Target, a polyketide cyclase from Thermosporothrix: MPEVYTVDSVIQIKRPAAEIYDFVSTPANWPGLHPDTIAVGGDTNHSETIGSRFVEVVRHPGRHSSGTPVLWEVTKSERPHLWEISLSGGSELVQQCVITYTLVQQGEETRFSRHMVTVLQPDAKAKLKPERLSSFQKSDVHDEYLRRVKAHLEGGVTA

Starting minibinder, 64 residues: MSDEKLTITKVDPEQEVIVTELYLLSSTDDEVRLKLKLKGDDDWYIMTIPRSEVVKVFGVEIDN

Predicted starting complex, target first:
């Protein structure tokens, strides 16, 4: 049986779904808001095209100060409700990782959900540092990211 | 416009992708613009990254 992990994070934002969608589906916005995103590269300003790929330099939990590159591919893009990315190819440790953004507008508020699925290679559990292994089930970093997105969109001046 | 090839010295056993080629495109005091080639991927990726992070991420030094 493959080791499969899921993490969900949800927040209510007092902005239209399309505004939130456009902001979070643009990887160039992630550095400075996502706690673990150091940098992004490639197609980072127009990542609504299915099949577009971009690199993220990300800090894995349990690492001191350094980051590592990961390669993402957009697999779903249904503005303003659904945006999904997947790791482009597997690794020796992670067979698959899928992150899905779902947005449901209800009046003046939008429910923004972030769903992450991670499939580990059979032997990866024994090779991963405990903090990284636990991160596939912990929402704390993702909840903080969503809070920062909310604060940015609700507290910022939209000129 | 000259691309300077950088020597990558960092090996991270937990990394999910391997950078096989790294070129310096431009730099400022604060940021470095890089061109990356990844193992098993035919595309090039252009990235702007804080200068302070480049050594930690790739194990390279950028002068000026």
């Amino acid at each position: 049986m493959p080791e499969v992990y899921t993490v969900d994070s949800v927040i209510q934002i007092k902005r239209p779904a399309a505004e939130i969608y456009d902001f979070v589906s643009t990887p160039a916005n992630w550095p400075g808001l996502h706690p673990d995103t150091i940098a992004v590269g490639g197609d980072t300003n127009h990542s609504e095209t299915i099949g577009s790929r971009f690199v993220e330099v990300v800090r894995h939990p349990g690492r001191h100060s350094s980051g590592t590159p990961v390669l993402w591919e957009v697999t779903k893009s249904e503005r303003p409700h659904l945006w999904e990315i997947s790791l482009s190819g597997g690794s020796e440790l992670v067979q698959q990782c899928v992150i899905t953004y779902t947005l449901v507008q209800q009046g003046e508020e939008t429910r923004f959900s972030r769903h992450m699925v991670t499939v580990l290679q059979p032997d990866a559990k024994a090779k991963l540092k405990p903090e990284r292994l636990s991160s596939f089930q912990k929402s704390d970093v993702h909840d903080e990211y969503l809070r920062r997105v909310k604060a940015h969109l609700e507290g910022g001046v939209t000129a | 416009m000259s691309d300077e090839k950088l020597t990558i010295t960092k090996v991270d056993p937990e990394q999910e992708v391997i950078v096989t080629e790294l070129y310096l495109l431009s730099s400022t005091d604060d940021e470095v613009r890089l061109k990356l080639k990844l193992k098993g991927d035919d595309d090039w990726y252009i990235m702007t990254i804080p200068r302070s992070e480049v050594v930690k991420v790739f194990g390279v030094e950028i002068d000026n």

The site ran across the target's strand residues Ile38 to Gly41, Arg53 to Val57 and Thr68 to Leu71, flanked by loops carrying Arg63 and Leu93 and a helix carrying Arg132. All structures and outcomes here were computed by structure prediction, and binding was never measured. Each mutant was built on the best design so far, the working design, and compared with it. Mutations always refer to the binder.

The first mutant was Gln15Asn/Met47Phe. Gln15, in a loop, only grazed the target's Thr68 and Pro69, while Met47, on the third strand, lay against Ala39, Val40, Gly41, Val55 and Val57 of the target. The pair ranked worse. Asn15 hydrogen-bonded to Thr68, but Phe47 lost Val55. A rigid ring may fit this patch less well than flexible methionine, though either mutation could have been responsible.

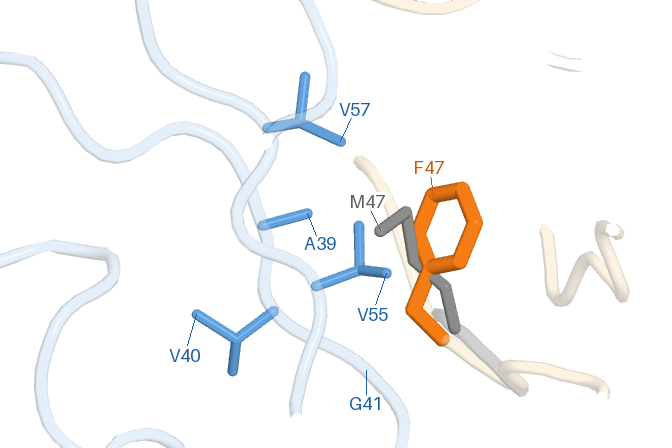
Met47Phe by target Ala39 to Gly41, Val55 and Val57, with the old side chain gray, the new one orange and target residues blue. In every panel, a dashed line is a polar contact in that particular model; the discussion ignores those that don't recur across predictions.

Lys10Ala/Glu16Gln changed two loop residues. Lys10 hydrogen-bonded to the target's Ser66, near the like-charged Arg63, and Glu16 touched Val70 and Ser91 and formed a salt bridge with Arg132. The combination was predicted to be tolerated but offered no gain. Ala10 made no lasting contact, while Gln16 hydrogen-bonded to the target backbone at Leu71, Ser88 and Gly89, perhaps offsetting the losses.

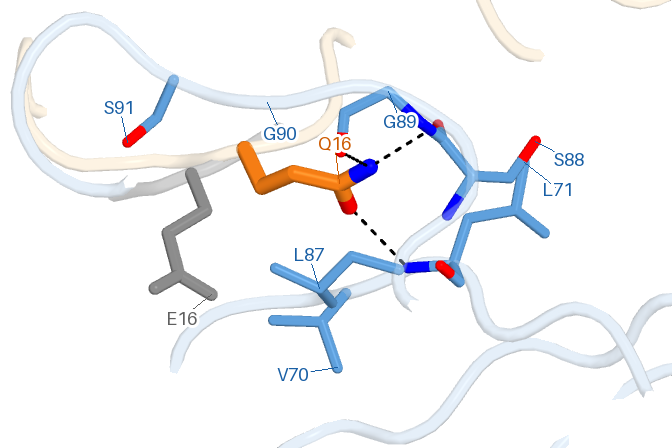
Glu16Gln with target Val70, Leu71 and Leu87 to Ser91.

Glu14Met replaced a loop residue that rested on the target's Leu93 and held Arg132 through a salt bridge and a backbone hydrogen bond. The ranking hardly moved. Met14 kept only the Leu93 contact, suggesting that the links to Arg132 contributed little.

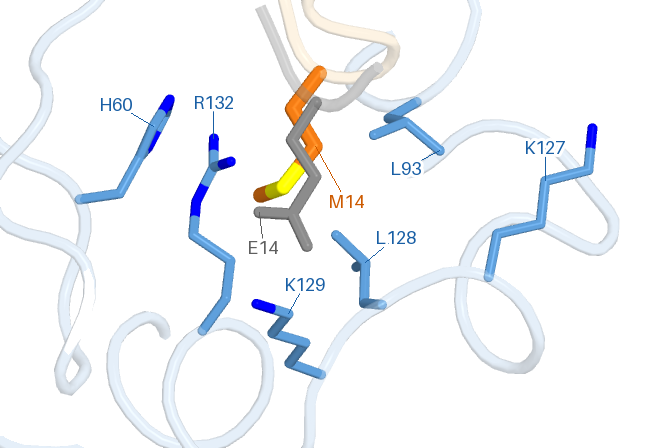
Glu14Met with target His60, Leu93, Lys127 to Lys129 and Arg132.

In Gln15Phe/Val17Ile, the lightly engaged Gln15 changed along with Val17, which lay on the target's Pro69 and Val70. The modelled interface improved, and this became the working design. Phe15 packed against His60, Thr68 and Arg132. Ile17 had no stable contact, but the binder's Ile18 took over Pro69 and Val70. The ring plausibly covered surface that glutamine had left unused, although neither mutation was tested alone.

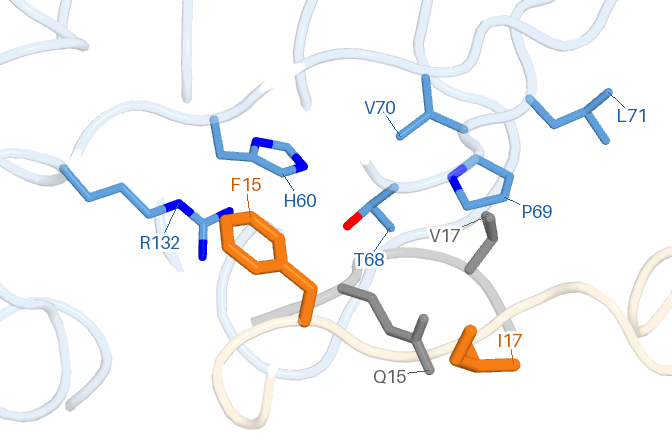
Gln15Phe/Val17Ile with target His60, Thr68 to Leu71 and Arg132.

Tyr45Thr came next, on the third strand, where the tyrosine spread over the target's Gly41, Gly42, Arg53, Phe54, Val55 and Leu71. By the score, the mutant was inferior. Thr45 reached only Gly41 and Val55, so the short side chain probably left bare much of what the aromatic ring had buried.

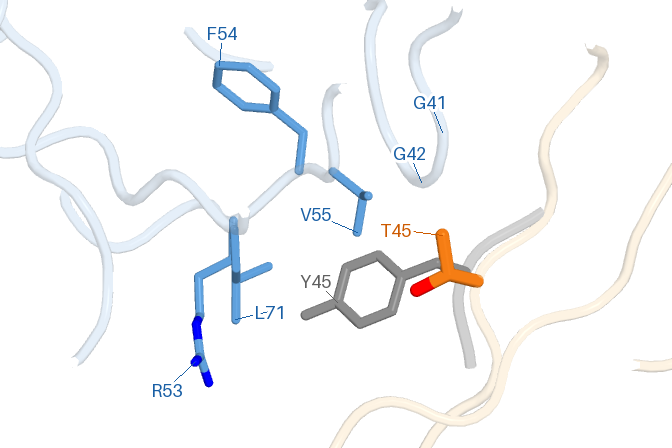
Tyr45Thr with target Gly41, Gly42, Arg53 to Val55 and Leu71.

Leu38Trp/Glu53Thr involved the second strand, where Leu38 touched the target's Val55 and Leu71, and the helix, where Glu53 touched Ile38 and paired with Arg59. The modelled interface deteriorated sharply. Trp38 added Pro69 and Val70, but the binder's Ile18 lost those same residues, and Thr53 kept Ile38 without the salt bridge. Crowding by tryptophan, the missing charge pair or both could explain the drop.

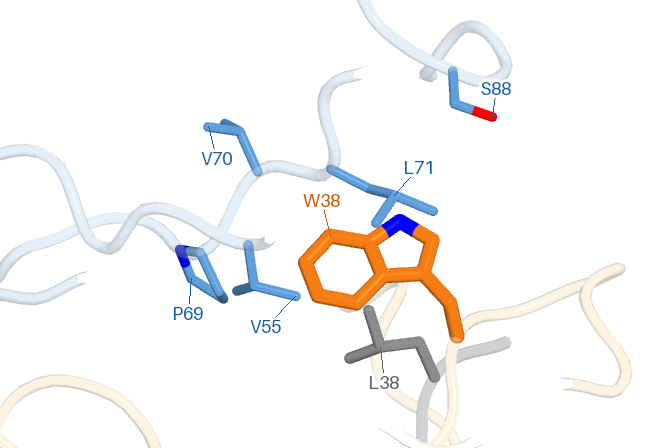
Leu38Trp with target Val55, Pro69 to Leu71 and Ser88.

Leu38Glu/Ile46Ser altered the same leucine together with Ile46, whose backbone hydrogen-bonded to that of the target's Gly42. This ranked far worse. Glu38 left Val55 and Leu71 for a salt bridge with the target's Arg53, while Ser46 kept the backbone bond. Losing hydrophobic packing was a likely cost, but serine may also have weakened the binder's strand.

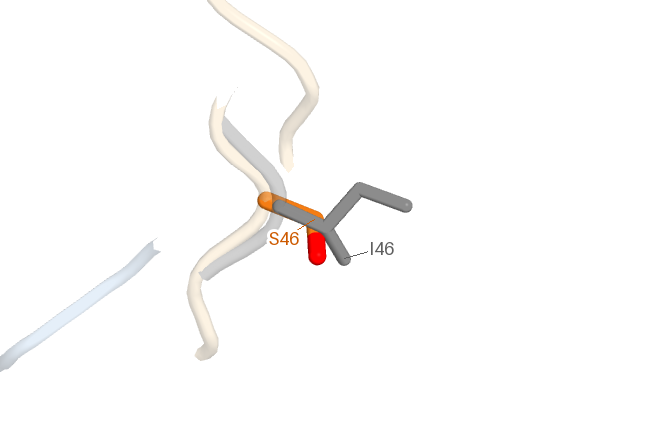
Ile46Ser, with no target residue near enough to be drawn.

Glu16Gly removed a side chain that, in the working design, hydrogen-bonded to the backbone of the target's Glu92. The change was predicted to be advantageous and was carried forward. Gly16 merely brushed Thr68 to Val70 and Ser91, but the binder's Lys10 gained a hydrogen bond to Ser66, and its Asp12 one to Thr68. Glycine's small size and backbone freedom probably let the loop settle differently against the target.

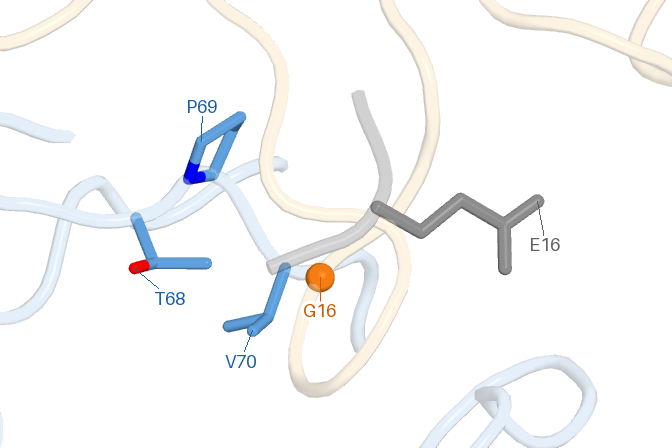
Glu16Gly by target Thr68 to Val70, with the old binder superimposed on the new pose.

Asp3Glu/Glu14Arg followed. Asp3 had no regular contact with the target. Glu14 now made backbone hydrogen bonds to the target's Ser91 and Leu93, packed on Leu93 and sat near the like-charged Glu92. The mutant ranked about level. Glu3 also stayed unengaged, and Arg14 preserved the bonds and packing, as might be expected of contacts that need no particular charge.

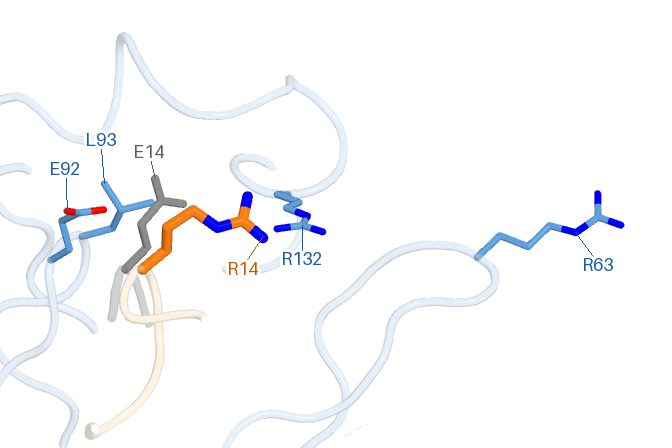
Glu14Arg with target Arg63, Glu92, Leu93 and Arg132.

Pro13Asn/Met47Phe combined a loop proline, which lay against the target's Glu92 and bonded to its backbone, with the methionine spanning Ala39 to Gly41, Val55 and Val57. The prediction was that this would be severely damaging. Asn13 kept the bond but not the packing, and Phe47 touched only Ala39 and Val57. The binder's Phe15 also slipped off Leu93. A loosened loop and a poorly fitting ring may both have contributed.

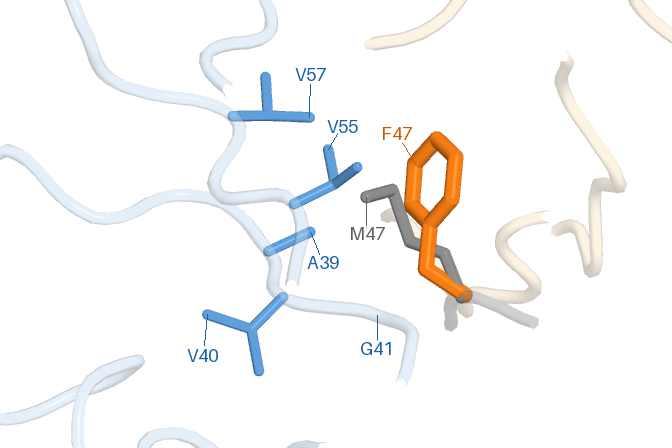
Met47Phe with target Ala39 to Gly41, Val55 and Val57.

Glu14Arg was then tried alone, at the residue bonded to the target's Ser91 and Leu93. The ranking was essentially unchanged. Arg14 retained those bonds, exchanging a like-charged neighbour, the target's Glu92, for another, Arg63. The main chain appeared to matter more here than the charge.

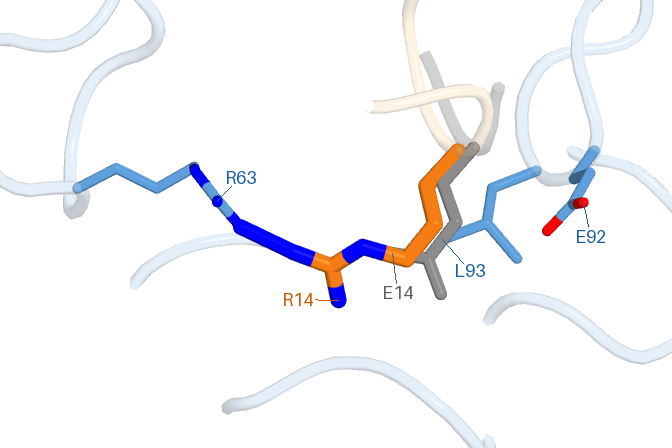
Glu14Arg with target Arg63, Glu92 and Leu93.

Val55Leu enlarged a residue in the binder's helix that had no consistent target contact. The modelled interface deteriorated. Leu55 made no contact either, yet the binder's Pro13 lost its hold on Glu92, and Asp12 its packing on Thr68. Direct contacts did not explain this, though altered packing within the binder might have shifted the loop.

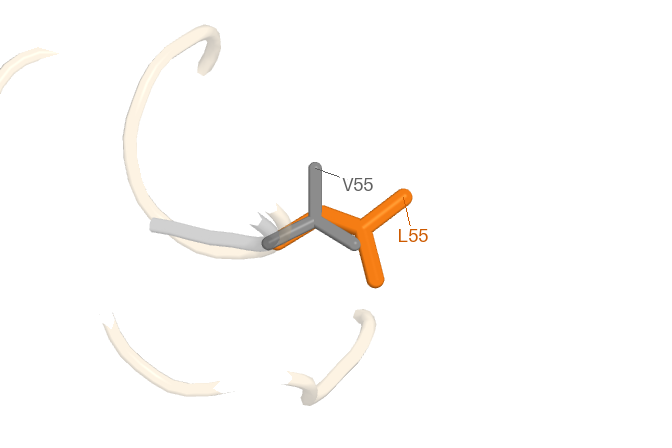
Val55Leu, with no target residue within drawing range.

Asp41Gln neutralized a loop residue that formed a salt bridge with the target's Arg53. This was predicted to be tolerated, with no advantage. Gln41 hydrogen-bonded to the same arginine and touched Leu71, so a neutral polar partner seemed sufficient.

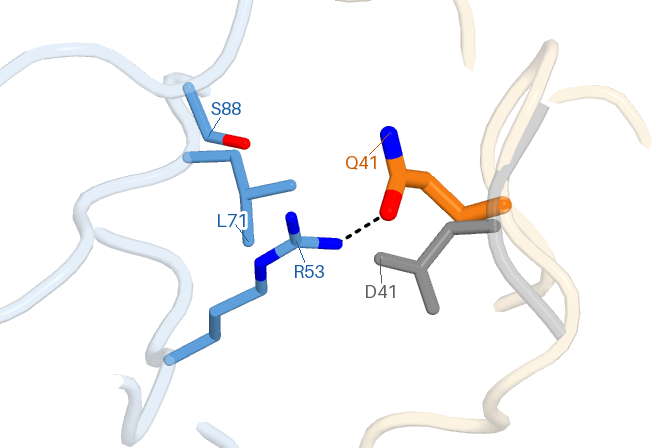
Asp41Gln with target Arg53, Leu71 and Ser88.

Lys10Glu/Glu53Ala changed the lysine bonded to the target's Ser66 and the glutamate that met Ile38 and Arg59. The result was far inferior by the score. Glu10 had no persistent contact, and Ala53 barely reached Ile38 and lost the salt bridge. Since Lys10Ala had been tolerated in an earlier pair, suspicion fell on position 53, but an acid at position 10 could have carried its own cost.

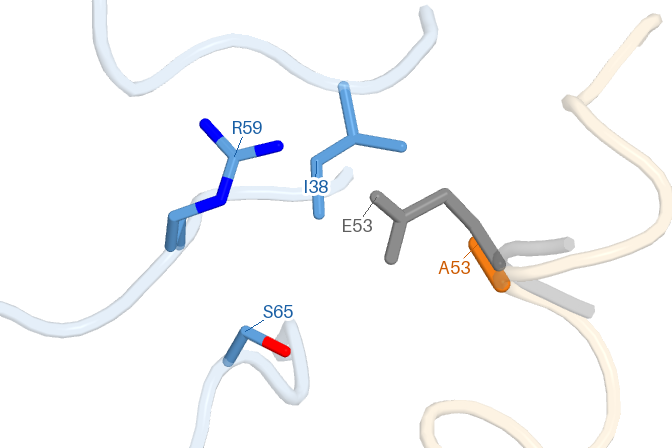
Glu53Ala with target Ile38, Arg59 and Ser65.

Glu14Arg/Asp43Arg reversed the charges of Glu14, beside the target's Leu93, and of the loop residue Asp43, which paired with the target's Arg53. It ranked much the same as the working design. Arg14 again kept its backbone bonds, and Arg43 formed a salt bridge with the target's own Asp43. With both charges available nearby, one ion pair apparently substituted for another.

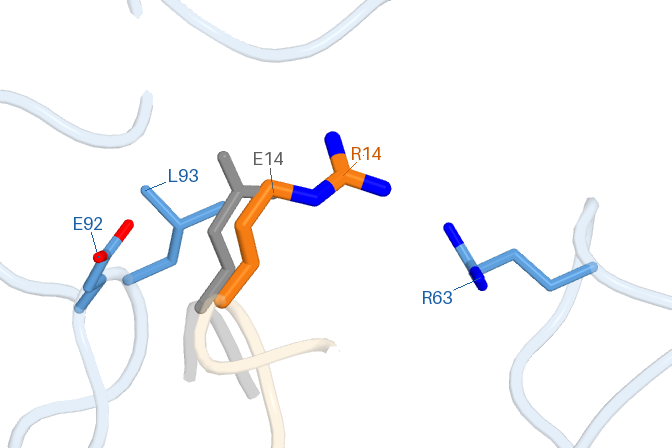
Glu14Arg with target Arg63, Glu92 and Leu93.

Gly16Gln put a side chain back where glycine had skimmed the target's Thr68 to Val70 and Ser91. The mutant ranked much worse. Gln16 packed on Ser91, but the binder lost the hydrogen bonds from Asp12 to Thr68 and from Pro13 to Glu92. Glutamine had been acceptable in place of glutamate earlier, which fit the idea that neither allowed the loop arrangement open to glycine.

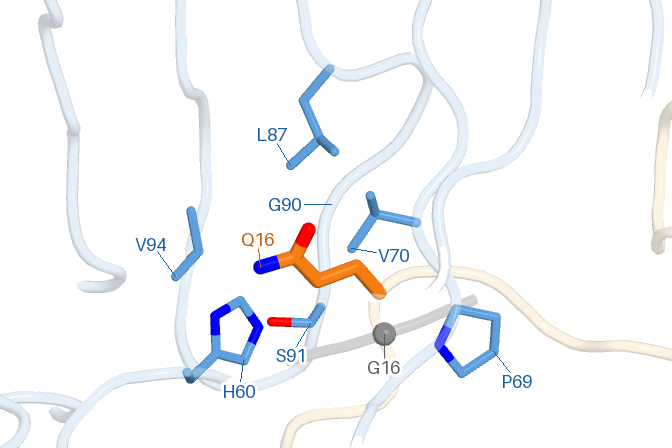
Gly16Gln with target His60, Pro69, Val70, Leu87, Gly90, Ser91 and Val94.

The best design overall carried Gln15Phe/Glu16Gly/Val17Ile. It ranked far better than the start, and its interface was predicted with confidence.

Final sequence: MSDEKLTITKVDPEFGIIVTELYLLSSTDDEVRLKLKLKGDDDWYIMTIPRSEVVKVFGVEIDN

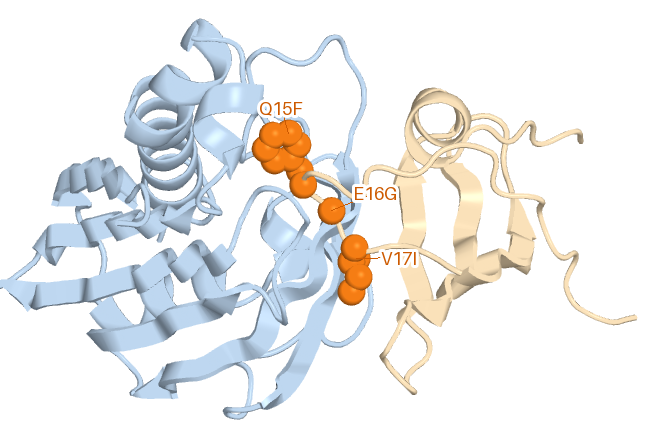
The final complex, with the target pale blue, the binder pale orange and side chains that differ from the start as orange spheres.

For this target, the predictions favored a binder with two gripping regions. One was the loop, with glycine at 16, the clearest single gain, and the jointly introduced Phe15 and Ile17. In the final model, Phe15 nestled among the target's His60, Arg63, Leu93, Val94, Leu128 and Arg132, and Ile17 covered Pro69 to Leu71. The backbone of the binder's Pro13 and residue 14 bonded to the target's Ser91 to Leu93.

The other was the sheet and adjoining helix. Here the predictions favored a large aromatic side chain at 45, over the target's Arg53 to Val55 and Leu71. They also supported keeping a medium-sized hydrophobic residue at 38, flexible methionine at 47 and glutamate at 53 opposite the target's Arg59, although the evidence for these and for Pro13 came only from paired mutations.

Charge at binder positions 14, 41 and 43 could be varied with little predicted effect. The changes to avoid, according to the models, were a long side chain at 16, a small one at 45, and leucine for valine at 55, even though that position made no steady contact with the target.